# Reading the interface of a nanobody against TauB

The starting design is a 116-residue nanobody modelled against TauB, the ATP-binding protein of a taurine importer. Its CDR3 lies across a largely hydrophobic patch, while CDR2 and the nearby framework cover an adjoining loop and helix.

Target sequence: MSGLSIENISMRFDLPNGSSVQALKNVSLHLKEGELMSVLGPSGCGKTTLLNIVAGFLAPTEGHIAMNGHKVHGPNAERGMVFQQGALFEWMNVRDNVSFGPRMKGQRASQYGSHVDHLLDVTGLGDFKDKAIYELSGGMQQRVALARCLANDPDVILMDEPLGALDALTREKMQGLVLKLWKETGKTIILITHSVEEALLLGERLLVMAPRPGRIHKEYRLPYADMGVNADLREVKKSEGYSQTREEILSMIWDMEEEIMGRTEAAQ

Starting nanobody: QLQLVESGGGLVQAGGSLRLSCTASGSSGGMGWFRQGPGKEREFVAYIRVDYGHTYYADSVKGRFTISRDNAKNTLYLQMNSLKSEDTAVYYCAADFFGVGSYEVWGKGTRVTVSS

Here is the predicted structure of the unmutated complex.
Amino acid sequence: MSGLSIENISMRFDLPNGSSVQALKNVSLHLKEGELMSVLGPSGCGKTTLLNIVAGFLAPTEGHIAMNGHKVHGPNAERGMVFQQGALFEWMNVRDNVSFGPRMKGQRASQYGSHVDHLLDVTGLGDFKDKAIYELSGGMQQRVALARCLANDPDVILMDEPLGALDALTREKMQGLVLKLWKETGKTIILITHSVEEALLLGERLLVMAPRPGRIHKEYRLPYADMGVNADLREVKKSEGYSQTREEILSMIWDMEEEIMGRTEAAQ
Amino acid sequence: QLQLVESGGGLVQAGGSLRLSCTASGSSGGMGWFRQGPGKEREFVAYIRVDYGHTYYADSVKGRFTISRDNAKNTLYLQMNSLKSEDTAVYYCAADFFGVGSYEVWGKGTRVTVSS
């Protein structure tokens, strides 16, 4: 009963031409407290739709979301969001962004200050707390977004391609930070990505979704996220079975994408 | 889905006043006004929290512009006083659904022209 439950979620969108798209069909899954799940699939598989439903941005056509055994609706503080674009308040400095949640809850600096300072230190922002957002690199802005999310003490964190706009070196450093924060905070995390390697490295559970309709195709339980907490991710990629699992998933995604192209051509 | 419609733009003399409106089809965590002047990048103007009513302003408009909201009508306002030629721009309403500065939904904009 504890944790996050996605219960028989279906989502249909009606189009202007009178037809409809079944974005999700009968999606069910459960995450225990502290689990890290990555979600992968081809374009149109419904992974963003699923995340938006879990976040409360979209009301599903059927089914519901439950947290700790209770149905939830709409967004709330229990579900934190981290977006691909550094979604920050540009008129606030780093410290004010990170402390925003506690301040809106009516907490005083004496109540949140040491926790916020800790999050700034762990994310490497300690020397940047008085900087304006525009003074930061994209990677540093994402660190602020992560710290802000955690400072509000959510039960579940939802990440929508959180590292997708970053260069390769910055992304690798940020992947390590995500694993460090996951282990230190014990939060439940769902991370959407289009990168097969990122899905392997940032998920102790990896969910592969299939499109049309969006549905769960396969689920993996993987050791690489736990390994990456204390090791260089480049060494994790050398682990036994990593390359084989990577190739299996890559082939699966390619097959789905070719099936989509075939259906699209036949429909024309 | 959430939609935003701006209105109230027009031509006004320098030193004059204008009130912009933005009607939302639903609620969000916060709302803001942005503007894009000729040949310029879009810039922040004002922001309001829907839940607590906290307001924030760009330095260039502080003291001249007031953001407000009618919760019953889901309508956002921008009262613009002491207008300057530099205020000439297309003004956009944006909804910050999650209240974190993500601005998921944007209006089409309304043009404000300040003549000397």

Numbering is sequential along each chain, with no antibody scheme. The binder's Phe97 and Phe98 sit against target Phe57 and Pro75, its Phe44, Tyr47 and Tyr56 meet target Trp91, and its Tyr52 and His54 reach target Met104. All structures and outcomes here are computed predictions, untested by experiment.

Each candidate is built on and compared with the parent, meaning the best design so far.

## CDR3 and its neighbours at the interface

The first candidate is Phe98Lys, replacing a ring that touches target Ala55, Phe57, Pro75, Met81 and Phe83. Predicted binding comes out weaker than for the parent. No reliable pose emerges, but a charge probably fits poorly among these nonpolar side chains.

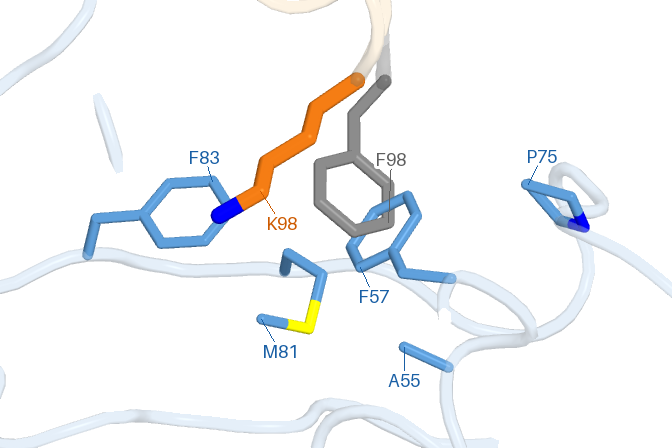
Phe98Lys near target Phe57, Met81 and Phe83, with the old side chain gray, the new one orange and target residues blue. Each close-up shows one of several predicted models, with close polar atoms joined by dashes; the description keeps to bonds found in a majority of the models.

Phe98Glu/Val100Thr changes the same ring plus a valine that contacts target Phe83 and Arg148, hydrogen-bonding to the latter through its backbone. This variant is expected to associate less readily than the parent. Its placement is uncertain. Both substitutions add polarity, and either could be responsible.

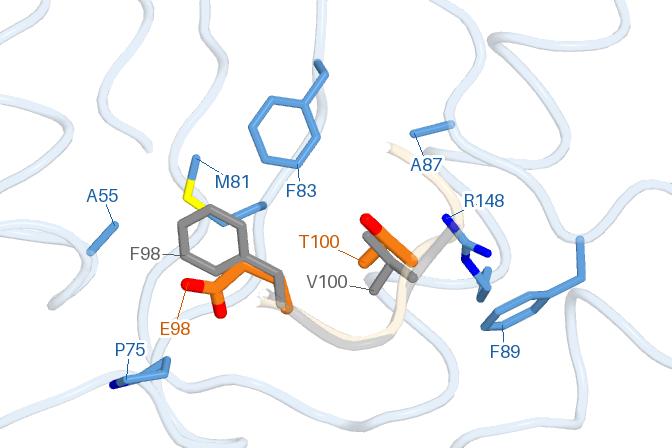
Phe98Glu/Val100Thr laid onto the parent's pose, beside target Met81, Phe83 and Arg148.

Gly101Ala adds a methyl group where the binder only grazes target Ala87, Leu88 and Phe89. Modelled affinity declines. With no dependable structure to inspect, the cause is open: space may be tight, or the loop may need glycine's backbone flexibility.

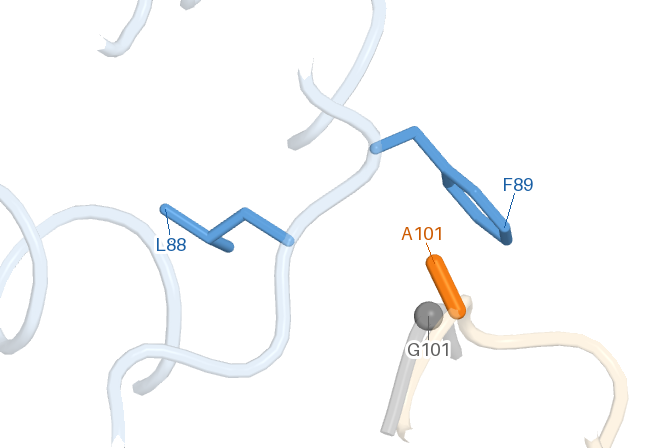
Gly101Ala laid onto the parent's pose, beside target Leu88 and Phe89.

His54Arg/Phe97His alters both patches, since His54 rests on target Met104 and Phe97 on target Phe57 and Pro75. Carrying this pair, the binder is predicted to attach less firmly. The new contacts are unresolved, though either substitution could weaken hydrophobic packing.

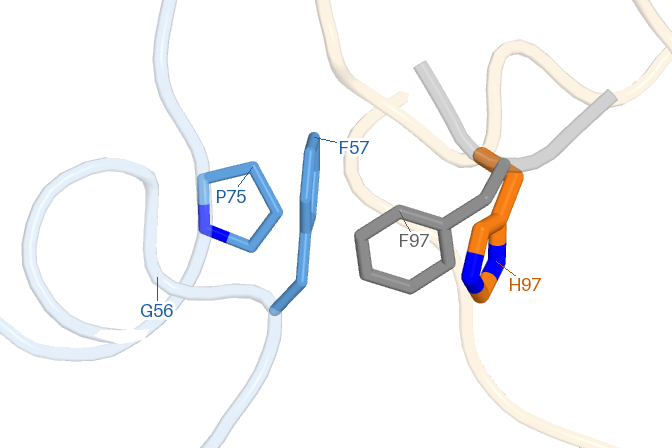
Phe97His with target Gly56, Phe57 and Pro75.

Phe98Leu puts an aliphatic side chain in place of the ring lying among target Phe57, Met81 and Phe83. The prediction is that it plausibly binds worse, and its pose is unsettled. Hydrophobicity alone seems insufficient here, so phenylalanine's size and flat face probably matter.

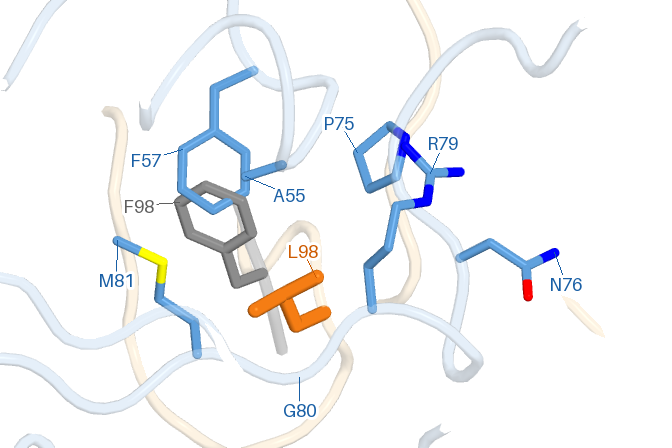
Phe98Leu with target Ala55, Phe57, Pro75 and Met81.

Arg49Asn/His54Val/Phe98Ile replaces that ring again, along with binder residues touching target Phe100 (Arg49) and Met104 (His54). Computed binding comes out weaker than for the parent, without a trustworthy pose. Isoleucine may share leucine's shortcoming, but the three effects cannot be separated.

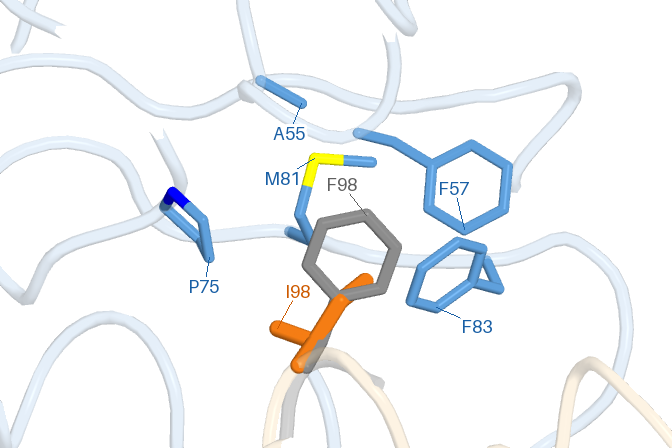
Phe98Ile laid onto the parent's pose, among target Phe57, Met81 and Phe83.

Phe97Ile changes only the neighbouring ring, which leans on target Phe57 and Pro75. The variant is predicted to associate less readily, so the starting design remains the parent. The geometry is uncertain, but a branched side chain probably cannot reproduce the way a ring stacks on proline or another aromatic.

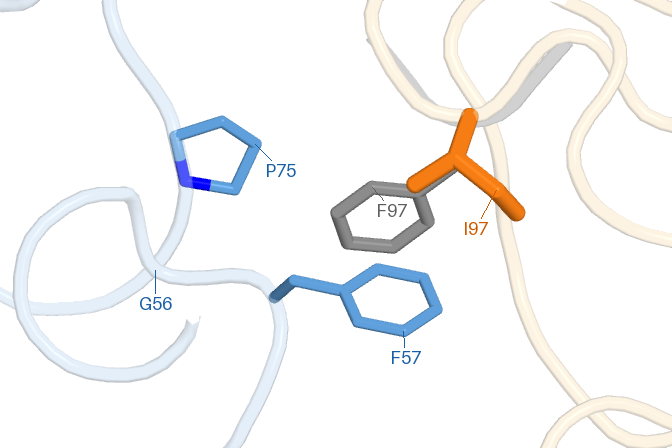
Phe97Ile laid onto the parent's pose, beside target Gly56, Phe57 and Pro75.

## CDR1 and the far end of CDR3

In Gly29Leu/Ser102Glu/Glu104Gln, the original glycine has no persistent target contact, the serine touches target Phe83, and the glutamate touches target Phe57. Predicted affinity shows a large improvement, and this candidate becomes the parent.

Leu29 now meets target Pro75 and Asn76. Glu102 lies against target Phe83 and Gly86, forms a salt bridge with Arg148 and hydrogen-bonds to the Ala87 backbone. Gln104 spans target Phe57 and Phe83.

The pose also shifts. Binder Ser27 reaches target Pro75, and binder Tyr47 trades target Phe89 for Phe100 and Met104. The binder's Arg49 and Tyr52 lose their packing against target Phe100 and Met104, respectively. Charge pairing and broader hydrophobic coverage are both reasonable explanations, but no single substitution can take the credit.

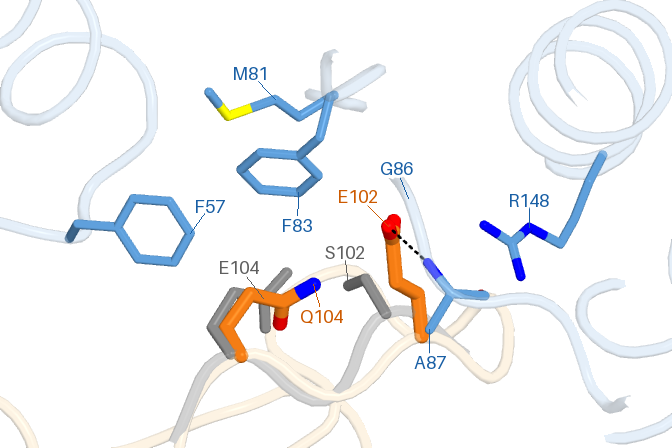
Ser102Glu/Glu104Gln near target Phe57, Phe83, Ala87 and Arg148, with the old binder laid onto the new pose.

## The target's Met104 helix and Pro75 loop

Tyr47Trp enlarges the binder ring now resting on target Phe100 and Met104. With it, the binder is expected to attach far less firmly than the new parent. It cannot be placed reliably, perhaps because the indole is too bulky to fit against this helix.

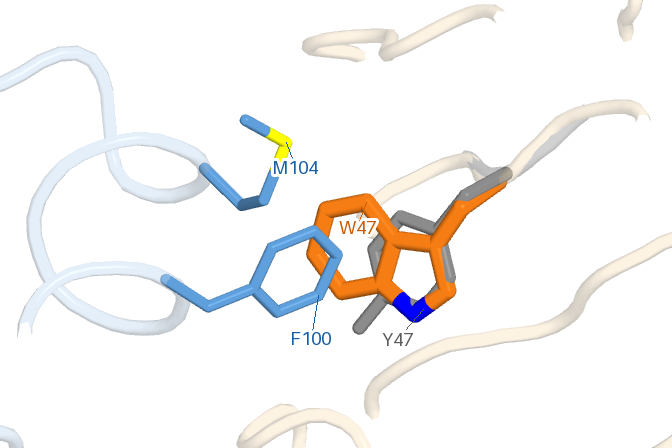
Tyr47Trp with target Phe100 and Met104.

Phe97Leu replaces a ring that, in this parent, covers target Gly56, Phe57, Gly74 and Pro75. As modelled, the candidate plausibly binds far worse, and its contacts are unresolved. As with isoleucine, the likely lesson is that this glycine- and proline-lined surface suits a flat aromatic.

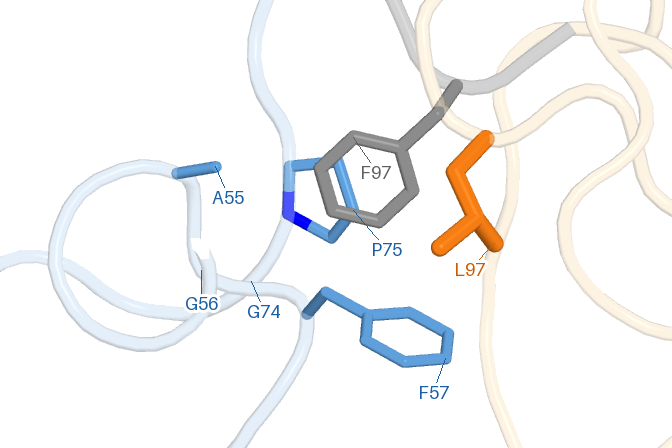
Phe97Leu with target Gly56, Phe57, Gly74 and Pro75.

Arg49Gly/Phe97Pro removes the same ring and an arginine now touching target Met104. Predicted binding comes out far weaker than for the parent. Gly49 makes no lasting contact, and Pro97 keeps only target Phe57 and Pro75. Binder Ser27 leaves target Pro75, and Glu102 loses its hydrogen bond to target Ala87. Losing the ring fits the earlier pattern, though the glycine may contribute.

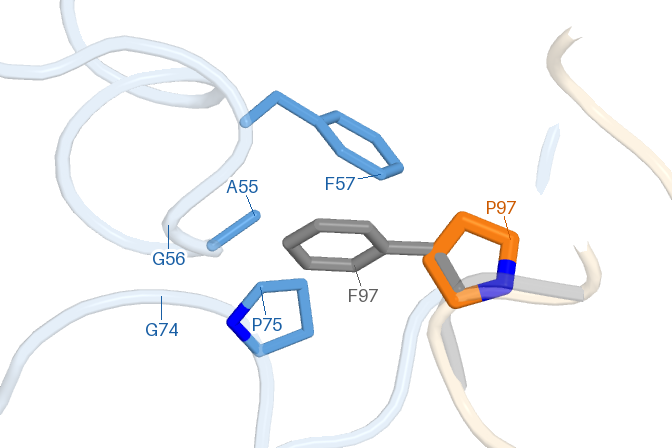
Phe97Pro with target Gly56, Phe57, Gly74 and Pro75.

Arg49Ser alone shortens that side chain beside target Met104. This variant is predicted to associate more readily and becomes the parent. Ser49 still touches Met104 and adds a hydrogen bond to its backbone. Elsewhere, Leu29 gains target Ala77, while Phe98 loses a backbone hydrogen bond to target Asn152. A short hydroxyl side chain probably suits the end of this helix, offering a bond that glycine cannot.

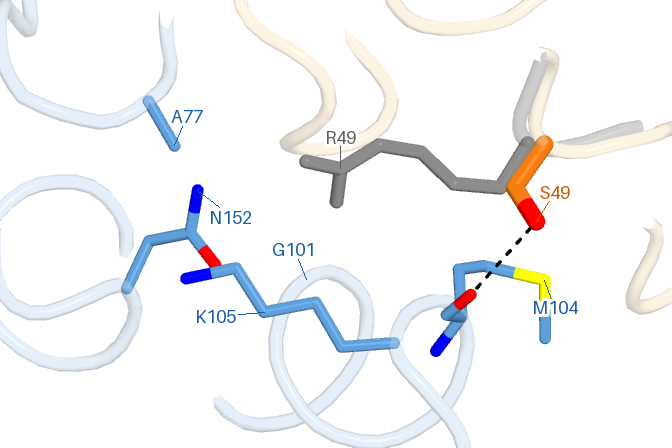
Arg49Ser with target Gly101, Met104 and Lys105.

Tyr56Phe/Tyr103Phe removes two binder hydroxyls. Tyr56 contacts target Met92 and Met104, and Tyr103 contacts target Phe89. Computed affinity improves, and both substitutions carry forward. The rings keep their partners, with Phe56 also reaching target Phe100. Phenylalanine may be easier to bury in these nonpolar surroundings, though neither substitution is tried alone.

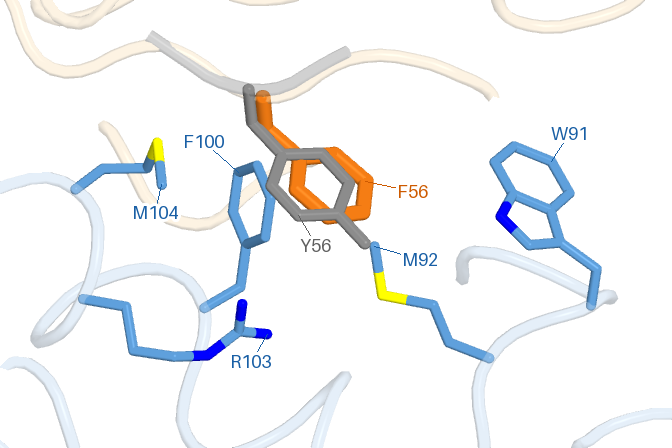
Tyr56Phe with target Met92, Phe100 and Met104.

## The target's Arg148 helix

Val100Ala trims a binder side chain lying against target Arg148 and Asn152. Carrying it, the binder is predicted to attach far less firmly, so valine stays. Ala100 touches only Asn152.

Binder Phe98 gains contact with target Arg79 and a backbone hydrogen bond to Asn152, and binder Gly101 gains one to Arg148. However, Phe98 leaves target Phe83, and Glu102 loses its bond to target Ala87. Valine's bulk probably helps seat the loop in a way the new bonds cannot replace.

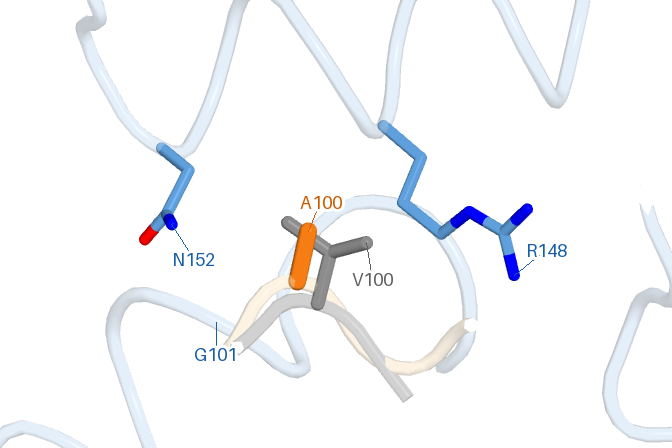
Val100Ala with target Gly101, Arg148 and Asn152.

## The whole interface

The best design carries Gly29Leu/Arg49Ser/Tyr56Phe/Ser102Glu/Tyr103Phe/Glu104Gln and is predicted to bind far better than the start, with a confidently modelled interface.

Final nanobody: QLQLVESGGGLVQAGGSLRLSCTASGSSLGMGWFRQGPGKEREFVAYISVDYGHTFYADSVKGRFTISRDNAKNTLYLQMNSLKSEDTAVYYCAADFFGVGEFQVWGKGTRVTVSS

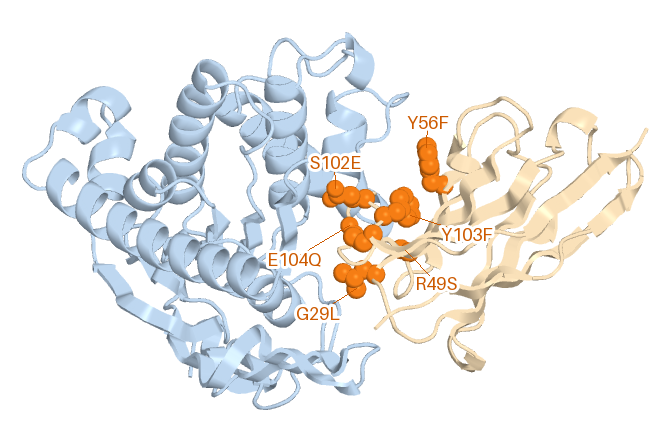
The final complex, with TauB pale blue, the binder pale orange and side chains that differ from the start as orange spheres.

Against TauB, the predictions favor phenylalanines at binder positions 97 and 98, covering the target's Phe57 and Pro75 patch, followed by valine at 100 and glycine at 101. Facing the target's Met104 helix, they favor tyrosine at 47 and a small hydrogen-bonding serine at 49.

Other preferences are supported only as groups. One is leucine at 29, glutamine at 104 and a glutamate at 102 that pairs with target Arg148. The other is phenylalanine at both 56 and 103.

The predictions argue against charged or aliphatic replacements at binder position 98, aliphatic ones at 97, tryptophan at 47, and alanine at either 100 or 101.